Fitting a nanobody to the helix and strand of HypA

How does a binder grip a surface where oily and polar groups sit side by side? This site on the archaeal hydrogenase maturation factor HypA combines a helix bearing methionine, leucine and serine, a neighboring strand, and loops, with charged residues scattered among them. Burying hydrocarbon is generally favorable, but a polar group taken out of water needs a new partner.

The target sequence is: MEAMHEMSLALSLLDTIKKSLEGKNVKKLREITIEVGSLAMVNTEQLSFCFSIVAKGEIFSDMKLDIQKKEAVFRCISCLREVSSEELLSNCSFCGSSMEFISGDELILKRIKAEVEDA

The starting nanobody is: DVQLVESGGGLVQAGGSLGLSCAASGTIFRIVSMGWYRQAPGKQREMVATSYEGLPPDYADSAKGRFTISRDNAKNTVYLQMNSLKPEDTAVYYCNYFLQDDELRFKYYWGQGTQVTVSS

Backbone model:
């Protein structure tokens, strides 16, 4: 079930964010940026919704979750052309040879923008 | 870098049982999900069962009541107990983990697959 996956991922992201803030006197979180590859098999709308459910507390009250989608990159094993695609590519449109997967199957916590207080 | 190793496949008669296991090794910060997919000849790969940290497992309709997913977090291992097997359960079974393999990165990893054959 896609909803269960996105909820489990949202909980994991929340924990990762909280750990990155340990030892800092965070007043407010302003923005969290997540980069999601087109082949990461993540429903970004469901992830955003699940995250809003689990990210409770004063420091999250005005926070913006920015999810940036990124196309997967493939390279032809014969002619070496690189092609970006939202979907899996098996064959090169130029020469017909097989395509090698390069990138785009990841979710990356890219940036946390926060207001901190002096100790 | 993460490696998945499946085991437990084989040949079994209809009505029988078989247990699959899949162990993950390498740099693992956290596991989001552990699961099993299968692919029969000429068919698309389909989800069979998925285990989530802290949430109820999910099962395909074809697996409900017959298959049980379980996990051992200390060993980074997922199990699939398959009971009341039918010839239509014949497929290559793949384990699949969605996990955090870096401080900031999550991605899917797949096993190489293990053959399950159910004879009538």
């Amino acid at each position: 079930m896609e909803a269960m996956h996105e909820m489990s991922l949202a909980l994991s992201l929340l924990d990762t964010i909280k750990k990155s803030l340990e030892g800092k006197n965070v007043k407010k979180l302003r923005e969290i940026t997540i980069e999601v590859g087109s082949l990461a098999m993540v429903n970004t709308e469901q992830l955003s919704f699940c995250f809003s459910i689990v990210a409770k507390g004063e420091i999250f009250s005005d926070m913006k979750l920015d999810i940036q989608k990124k196309e997967a990159v493939f390279r032809c094993i014969s002619c070496l052309r690189e092609v970006s695609s939202e979907e899996l590519l098996s064959n090169c449109s130029f020469c017909g040879s097989s395509m090698e997967f390069i990138s785009g199957d990841e979710l990356i916590l890219k940036r946390i923008k926060a207001e901190v207080e002096d100790a | 870098d993460v490696q998945l190793v499946e085991s437990g496949g084989g040949l079994v008669q209809a009505g029988g049982s078989l247990g699959l296991s899949c162990a993950a090794s390498g740099t693992i910060f956290r596991i989001v999900s552990m699961g099993w997919y299968r692919q029969a000849p000429g068919k698309q790969r389909e989800m069979v069962a998925t285990s989530y940290e802290g949430l109820p497992p999910d099962y395909a309709d074809s697996a409900k009541g017959r298959f049980t997913i379980s996990r051992d977090n200390a060993k980074n291992t997922v199990y699939l107990q398959m009971n009341s097997l039918k010839p239509e359960d014949t497929a290559v079974y793949y384990c699949n983990y969605f996990l955090q393999d870096d401080e900031l990165r999550f991605k899917y990893y797949w096993g190489q697959g293990t053959q399950v054959t159910v004879s009538s």

All structures and binding effects here are predicted by computation, with no experimental measurement behind them. Residues are numbered sequentially along each chain rather than by an antibody scheme. Replacements are always in the binder, and each candidate is built from and compared with the current lead, initially the starting nanobody. Its loops CDR1 and CDR2 face the target helix, while CDR3 spans helix and strand.

What happens with R30→Y in CDR1 and F106→G in CDR3? The pair is predicted to destabilize the complex severely. In the lead, binder R30 forms a salt bridge with target D15, and binder F106 nestles against target L9, S12, L13 and L107. The replacements remove both the charge and the ring, but the candidate cannot be placed reliably on the target, so its contacts are unknown and neither change can be singled out.

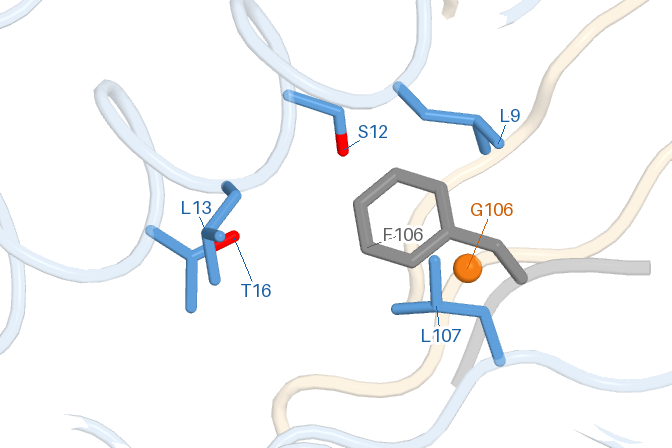
F106→G is shown with target L9, S12, L13, T16 and L107, with the old side chain gray, the new one orange and target residues blue. The close-ups each come from a single predicted structure, whose polar contacts are dashed; the discussion ignores those that don't recur across predictions.

What does D58→E do in CDR2? Predicted binding is essentially unchanged, and the lead stays. Aspartate touches target M1, whereas the longer glutamate only grazes target M4. Binder W110 also meets target M41. Position 58 seems peripheral enough to accept either acid.

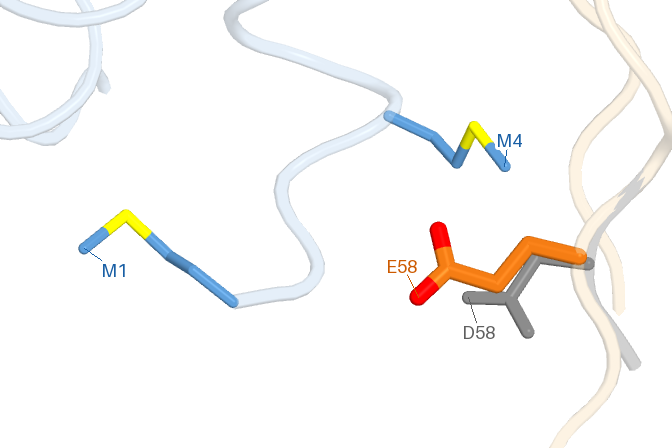
D58→E is shown with target M1 and M4.

How does L55→N in CDR2 fare? It is predicted to weaken binding. Leucine lies across target M4, M7 and S8. Asparagine keeps M4 and hydrogen-bonds to S8, but loses M7, while binder V32 loses its backbone hydrogen bond to S8. A polar amide is probably a poor substitute for hydrocarbon beside these methionines.

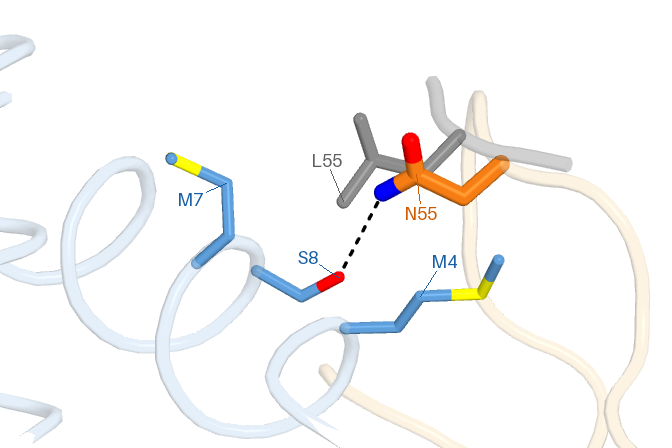
L55→N is shown with target M4, M7 and S8.

What follows from R30→K together with F106→A? The combination is computed to be highly unfavorable. Lysine preserves the salt bridge to target D15 but loses arginine's close packing there and at target S12. Alanine retains the backbone hydrogen bond to target L107 and none of the ring's packing. The vacated space is the likelier cause, though the two replacements are not separated.

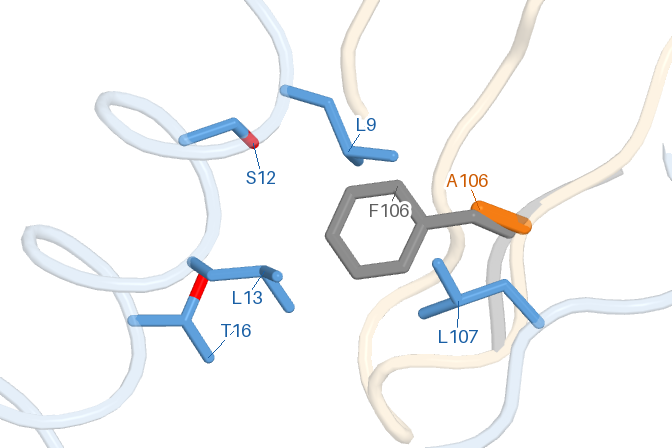
F106→A is shown with target L9, S12, L13, T16 and L107.

What about F106→L on its own? This candidate is predicted to destabilize the complex. Leucine still touches target L107 and bonds to its backbone, but no longer reaches target L9, S12 or L13 on the helix. New hydrogen bonds from binder Y52 and Y108 do not compensate. Being hydrophobic is apparently not enough here, as the side chain must also span the gap between strand and helix.

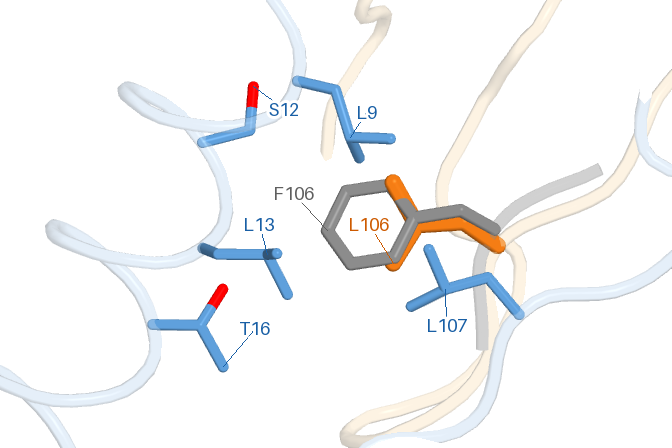
F106→L is shown with target L9, S12, L13, T16 and L107.

Does L104→F in CDR3 change the picture? It is computed to be about neutral, so it is not carried forward. Both residues touch target L109 and share a backbone hydrogen bond with it. Phenylalanine additionally reaches target T16 and S20, to no evident benefit. The backbone pairing may matter more than side-chain size at this position.

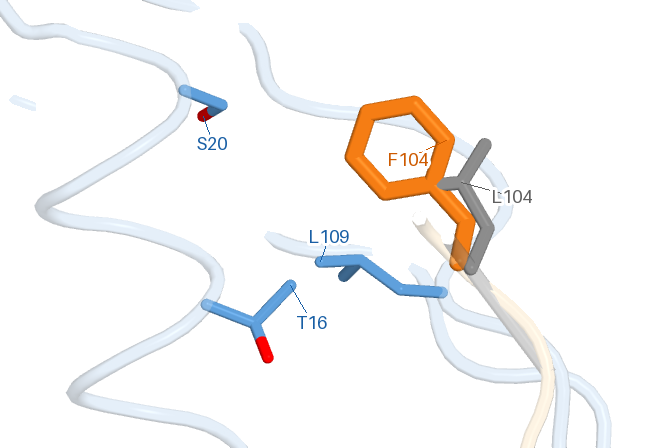
L104→F is shown with target T16, S20 and L109.

How do V32→H in CDR1 and F106→I work together? They are predicted to weaken binding greatly. Histidine keeps valine's contact with target S8 and L9, and hydrogen-bonds to S8 and S12. Isoleucine, like leucine, holds target L107 but lets go of the helix. That loss plausibly contributes, while the effect of histidine alone remains unknown.

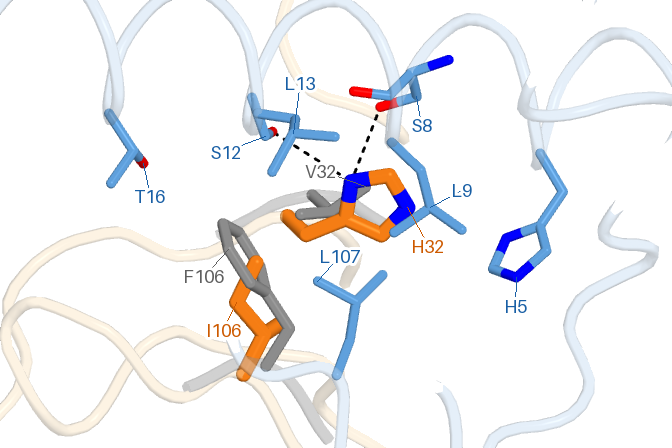
F106→I and V32→H are shown with target residues including S8, L9, S12, L13 and L107.

What comes of Y52→R and L55→Q, both in CDR2? The pair is computed to be unfavorable. Arginine covers target M4, H5 and S8, as tyrosine does. Glutamine repeats asparagine's pattern, gaining a hydrogen bond to target S8 and losing M7, and binder V32 and P56 also lose contacts. This fits a preference for hydrocarbon at 55, although arginine may share responsibility.

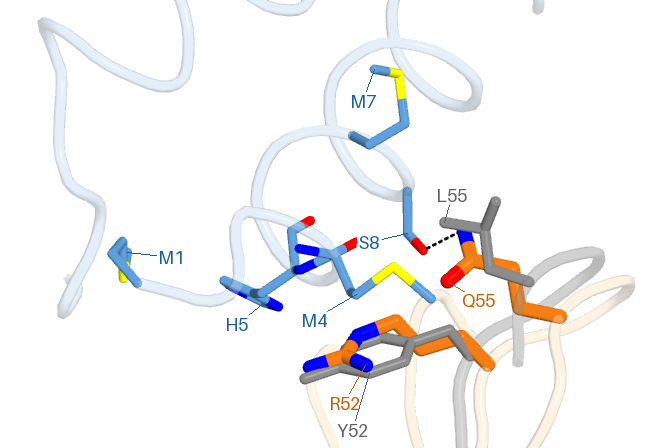
Y52→R and L55→Q are shown with target M1, M4, H5, M7 and S8.

What if D58→E is combined with F98→L in CDR3? This is predicted to stabilize the complex, and both replacements enter the current lead. Glutamate only skims target E2 and M4, and leucine brushes target H5 and L9, where phenylalanine sat closely. Binder Y108 gains a hydrogen bond to the backbone of target M41, and binder W110 touches that residue, while binder K107 loses its salt bridge. Since D58→E alone is neutral, F98→L probably makes the difference, perhaps by giving its neighbors room to settle.

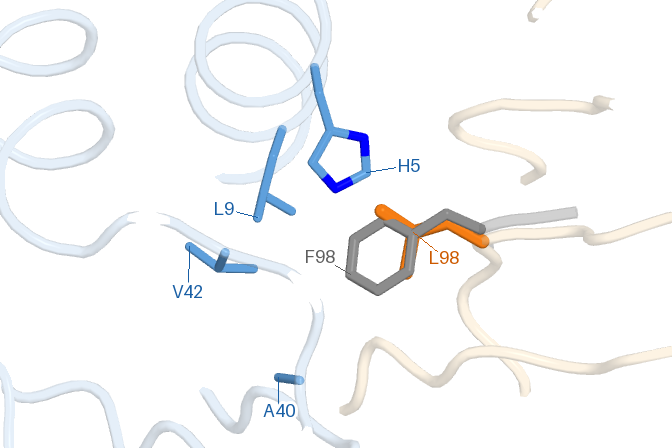
F98→L is shown with target H5, L9, A40 and V42.

What is the effect of K107→E in CDR3? The reversal of charge is predicted to weaken binding. Either side chain rests against target E106, but glutamate brings a negative charge close to target D105. Repulsion from this acidic patch is the likely cost, even though lysine forms no salt bridge in the current lead.

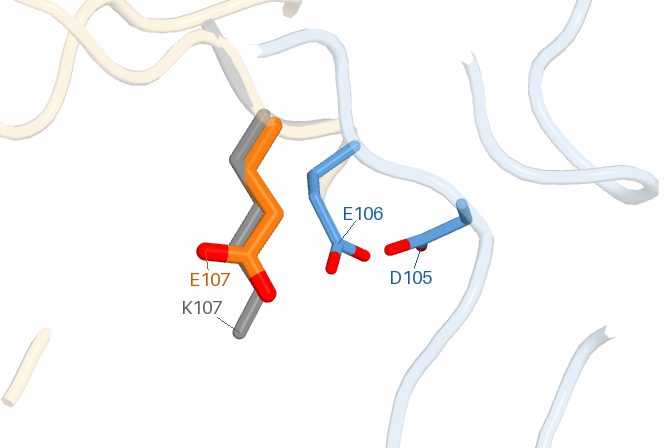
K107→E is shown with target D105 and E106.

How does Y52→R fare alongside Y108→L in CDR3? A large destabilization of the complex is predicted, and the binder shifts on the target. Arginine now touches target S8 and L11, losing tyrosine's hold on M4 and H5. At 108, leucine keeps contact with target H5 but gives up target A40 and M41, along with tyrosine's hydrogen bonds. Both rings may help position the binder, but their shares cannot be separated.

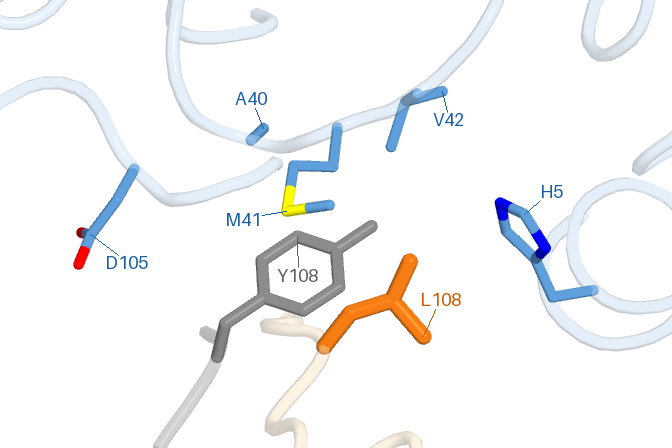
Y108→L is shown with target H5, A40, M41, V42 and D105.

What does F106→W bring? It is predicted to strengthen binding and becomes part of the current lead. Tryptophan keeps phenylalanine's contacts with target L9, S12, L13 and L107, including the backbone hydrogen bond, and extends to target T16 and L109. It also hydrogen-bonds to S12. The larger ring seems to fill the space between helix and strand more fully, and its NH group suits the serine at the edge.

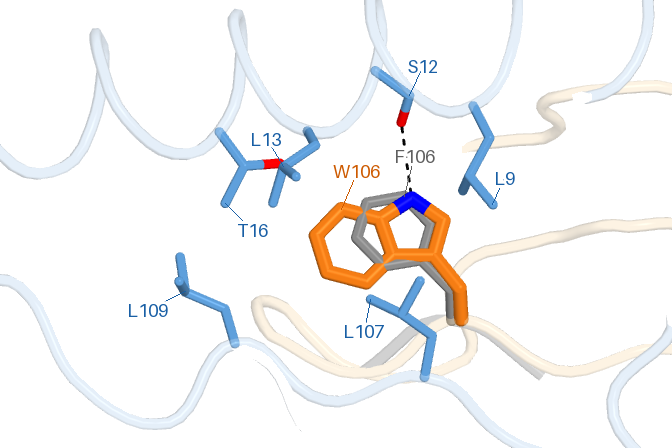
F106→W is shown with target L9, S12, L13, T16, L107 and L109.

How does L55→T compare? The replacement is computed to be unfavorable. In the current lead, leucine covers target M4, M7, S8 and L11, whereas threonine makes only glancing contact with M4 and S8. It is probably too short and too polar for this oily face of the helix.

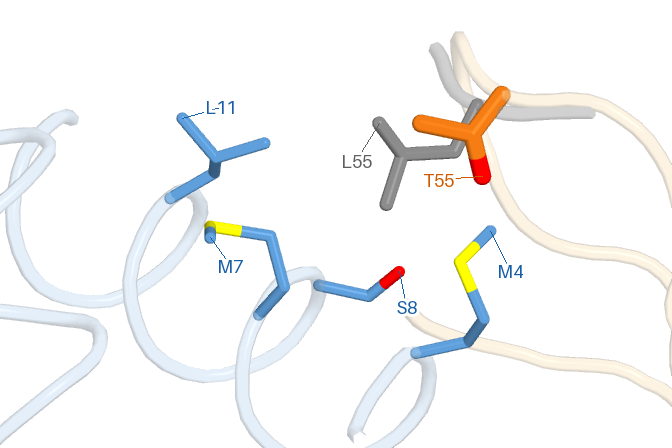
L55→T is shown with target M4, M7, S8 and L11.

What results from L55→W with W106→V? The pair is predicted to weaken binding drastically. No trustworthy arrangement of the complex emerges, so new contacts cannot be described. Valine is presumably too small to link helix and strand as tryptophan does, which leaves open whether position 55 could accept a large ring in place of leucine.

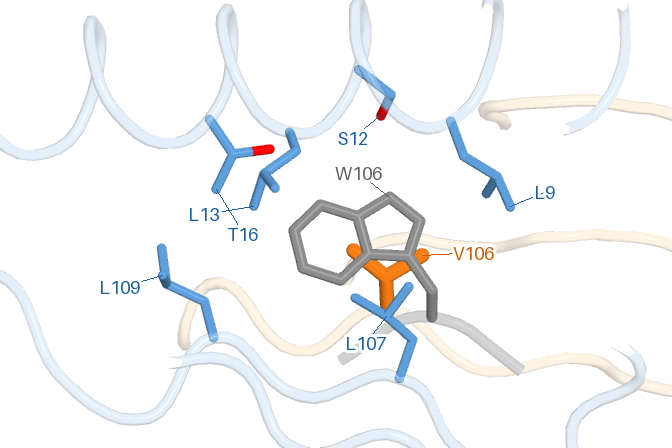
W106→V is shown with target L9, S12, L13, T16, L107 and L109.

What about L104→A and Y108→H, both in CDR3? Together they are computed to be favorable, and the current lead takes up both. Alanine keeps leucine's contact and backbone hydrogen bond with target L109. Histidine stays against target H5 and M41 but gives up tyrosine's hydrogen bonds and its contact with target A40 and V42. Elsewhere, binder K107 regains its salt bridge to target D105, and binder Y52 bonds to the backbone of target H5. With losses as well as gains, the contacts do not clearly explain the result, and neither replacement can be credited alone.

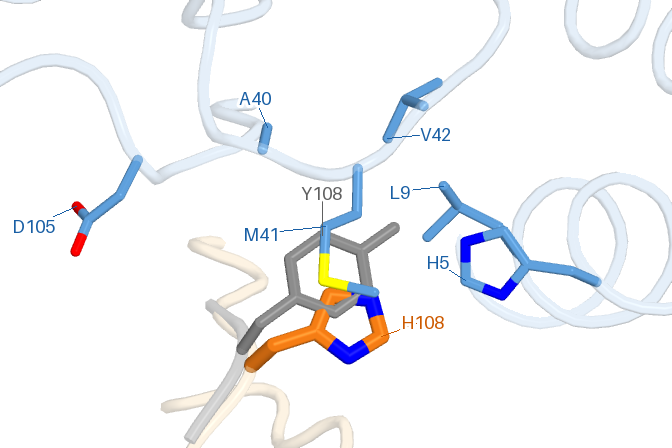
Y108→H is shown with target H5, L9, A40, M41, V42 and D105.

What does Y52→Q do? It is predicted to destabilize the complex. Tyrosine lies over target M4, H5 and S8 and bonds to the backbone of H5. Glutamine keeps only S8, bonding to that backbone instead, and binder Y37, L55 and E58 lose contacts too. The broad ring appears to seat this region in a way that a flexible amide cannot.

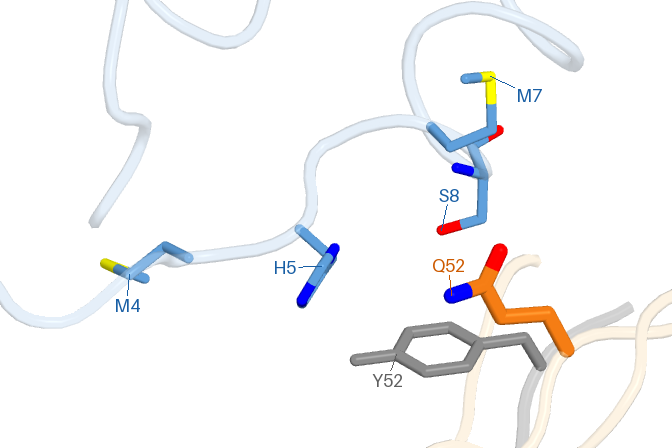
Y52→Q is shown with target M4, H5, M7 and S8.

How does the binder respond to L55→V and A104→P? The combination is computed to be strongly unfavorable. Valine touches target M4 and M7 but loses leucine's reach to S8 and L11. Proline keeps a backbone hydrogen bond to target L109 but loses alanine's packing there, and binder R105 loses target I108. A shorter side chain on the helix and a constrained backbone beside the strand could each contribute.

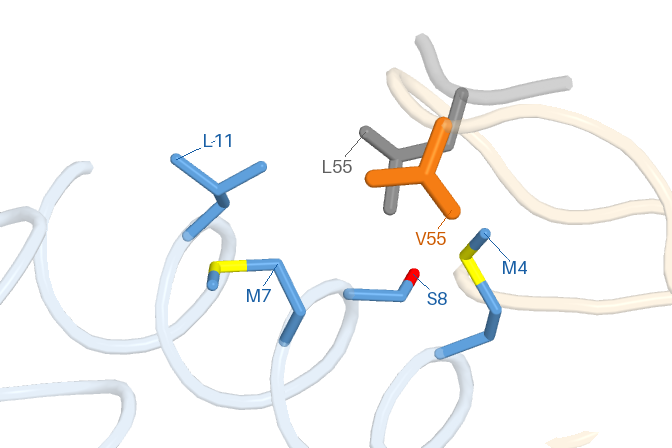
L55→V is shown with target M4, M7, S8 and L11.

What happens with Y52→W and L98→Y? These replacements are predicted to weaken binding sharply. Tryptophan covers target M4, H5 and S8 but lacks tyrosine's hydrogen bond to the H5 backbone. Tyrosine at 98 presses on target H5 and L9, which leucine only brushes, while binder V32, Y37 and L55 lose contacts. The added bulk may push neighbors off the target, consistent with the earlier result for F98→L, though neither replacement is isolated.

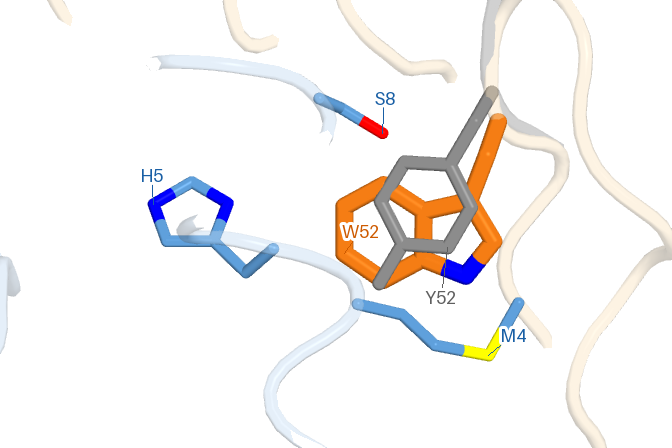
Y52→W is shown with target M4, H5 and S8.

The best design overall carries D58→E, F98→L, L104→A, F106→W and Y108→H. It is predicted to bind much more strongly than the starting nanobody, and its interface is modelled with confidence.

Its sequence is: DVQLVESGGGLVQAGGSLGLSCAASGTIFRIVSMGWYRQAPGKQREMVATSYEGLPPEYADSAKGRFTISRDNAKNTVYLQMNSLKPEDTAVYYCNYLLQDDEARWKHYWGQGTQVTVSS

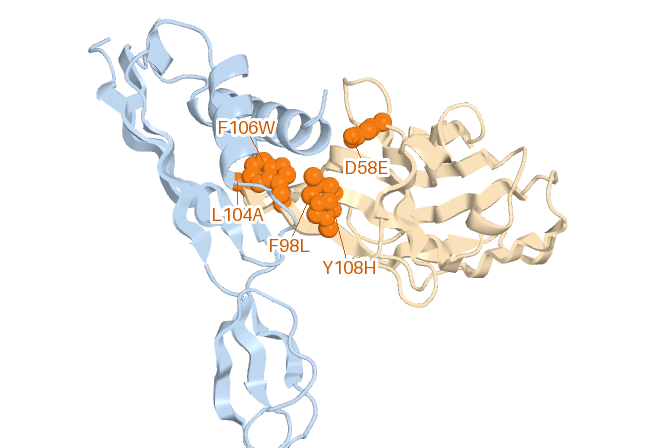
The whole final complex is shown with the target pale blue, the binder pale orange and the side chains that differ from the start as orange spheres.

What, then, does this target want from a binder? The predictions favor a large aromatic side chain at binder position 106, with tryptophan the best of those tried, bridging target L9, S12, L13 and T16 on the helix and L107 on the strand. Along the helix, they favor leucine at binder 55 against target M7 and L11, and tyrosine at binder 52 over target M4, H5 and S8. Lysine at binder 107 suits the acidic target D105 and E106.

Backbone hydrogen bonds from binder 104 and 106 to target L109 and L107 persist in every lead, as does the salt bridge from binder R30 to target D15, though their worth is not tested separately. Binder 58 accepts either acid, and 104 tolerates a range of sizes. Leucine at 98 and histidine at 108 are favored in the combinations tried.

The predictions argue against small or aliphatic residues at binder 106, shorter or polar ones at 55, glutamine at 52 and a negative charge at 107. Less certainly, they argue against bulky rings at 98 and proline at 104. An added hydrogen bond is not expected to make up for lost packing against this helix.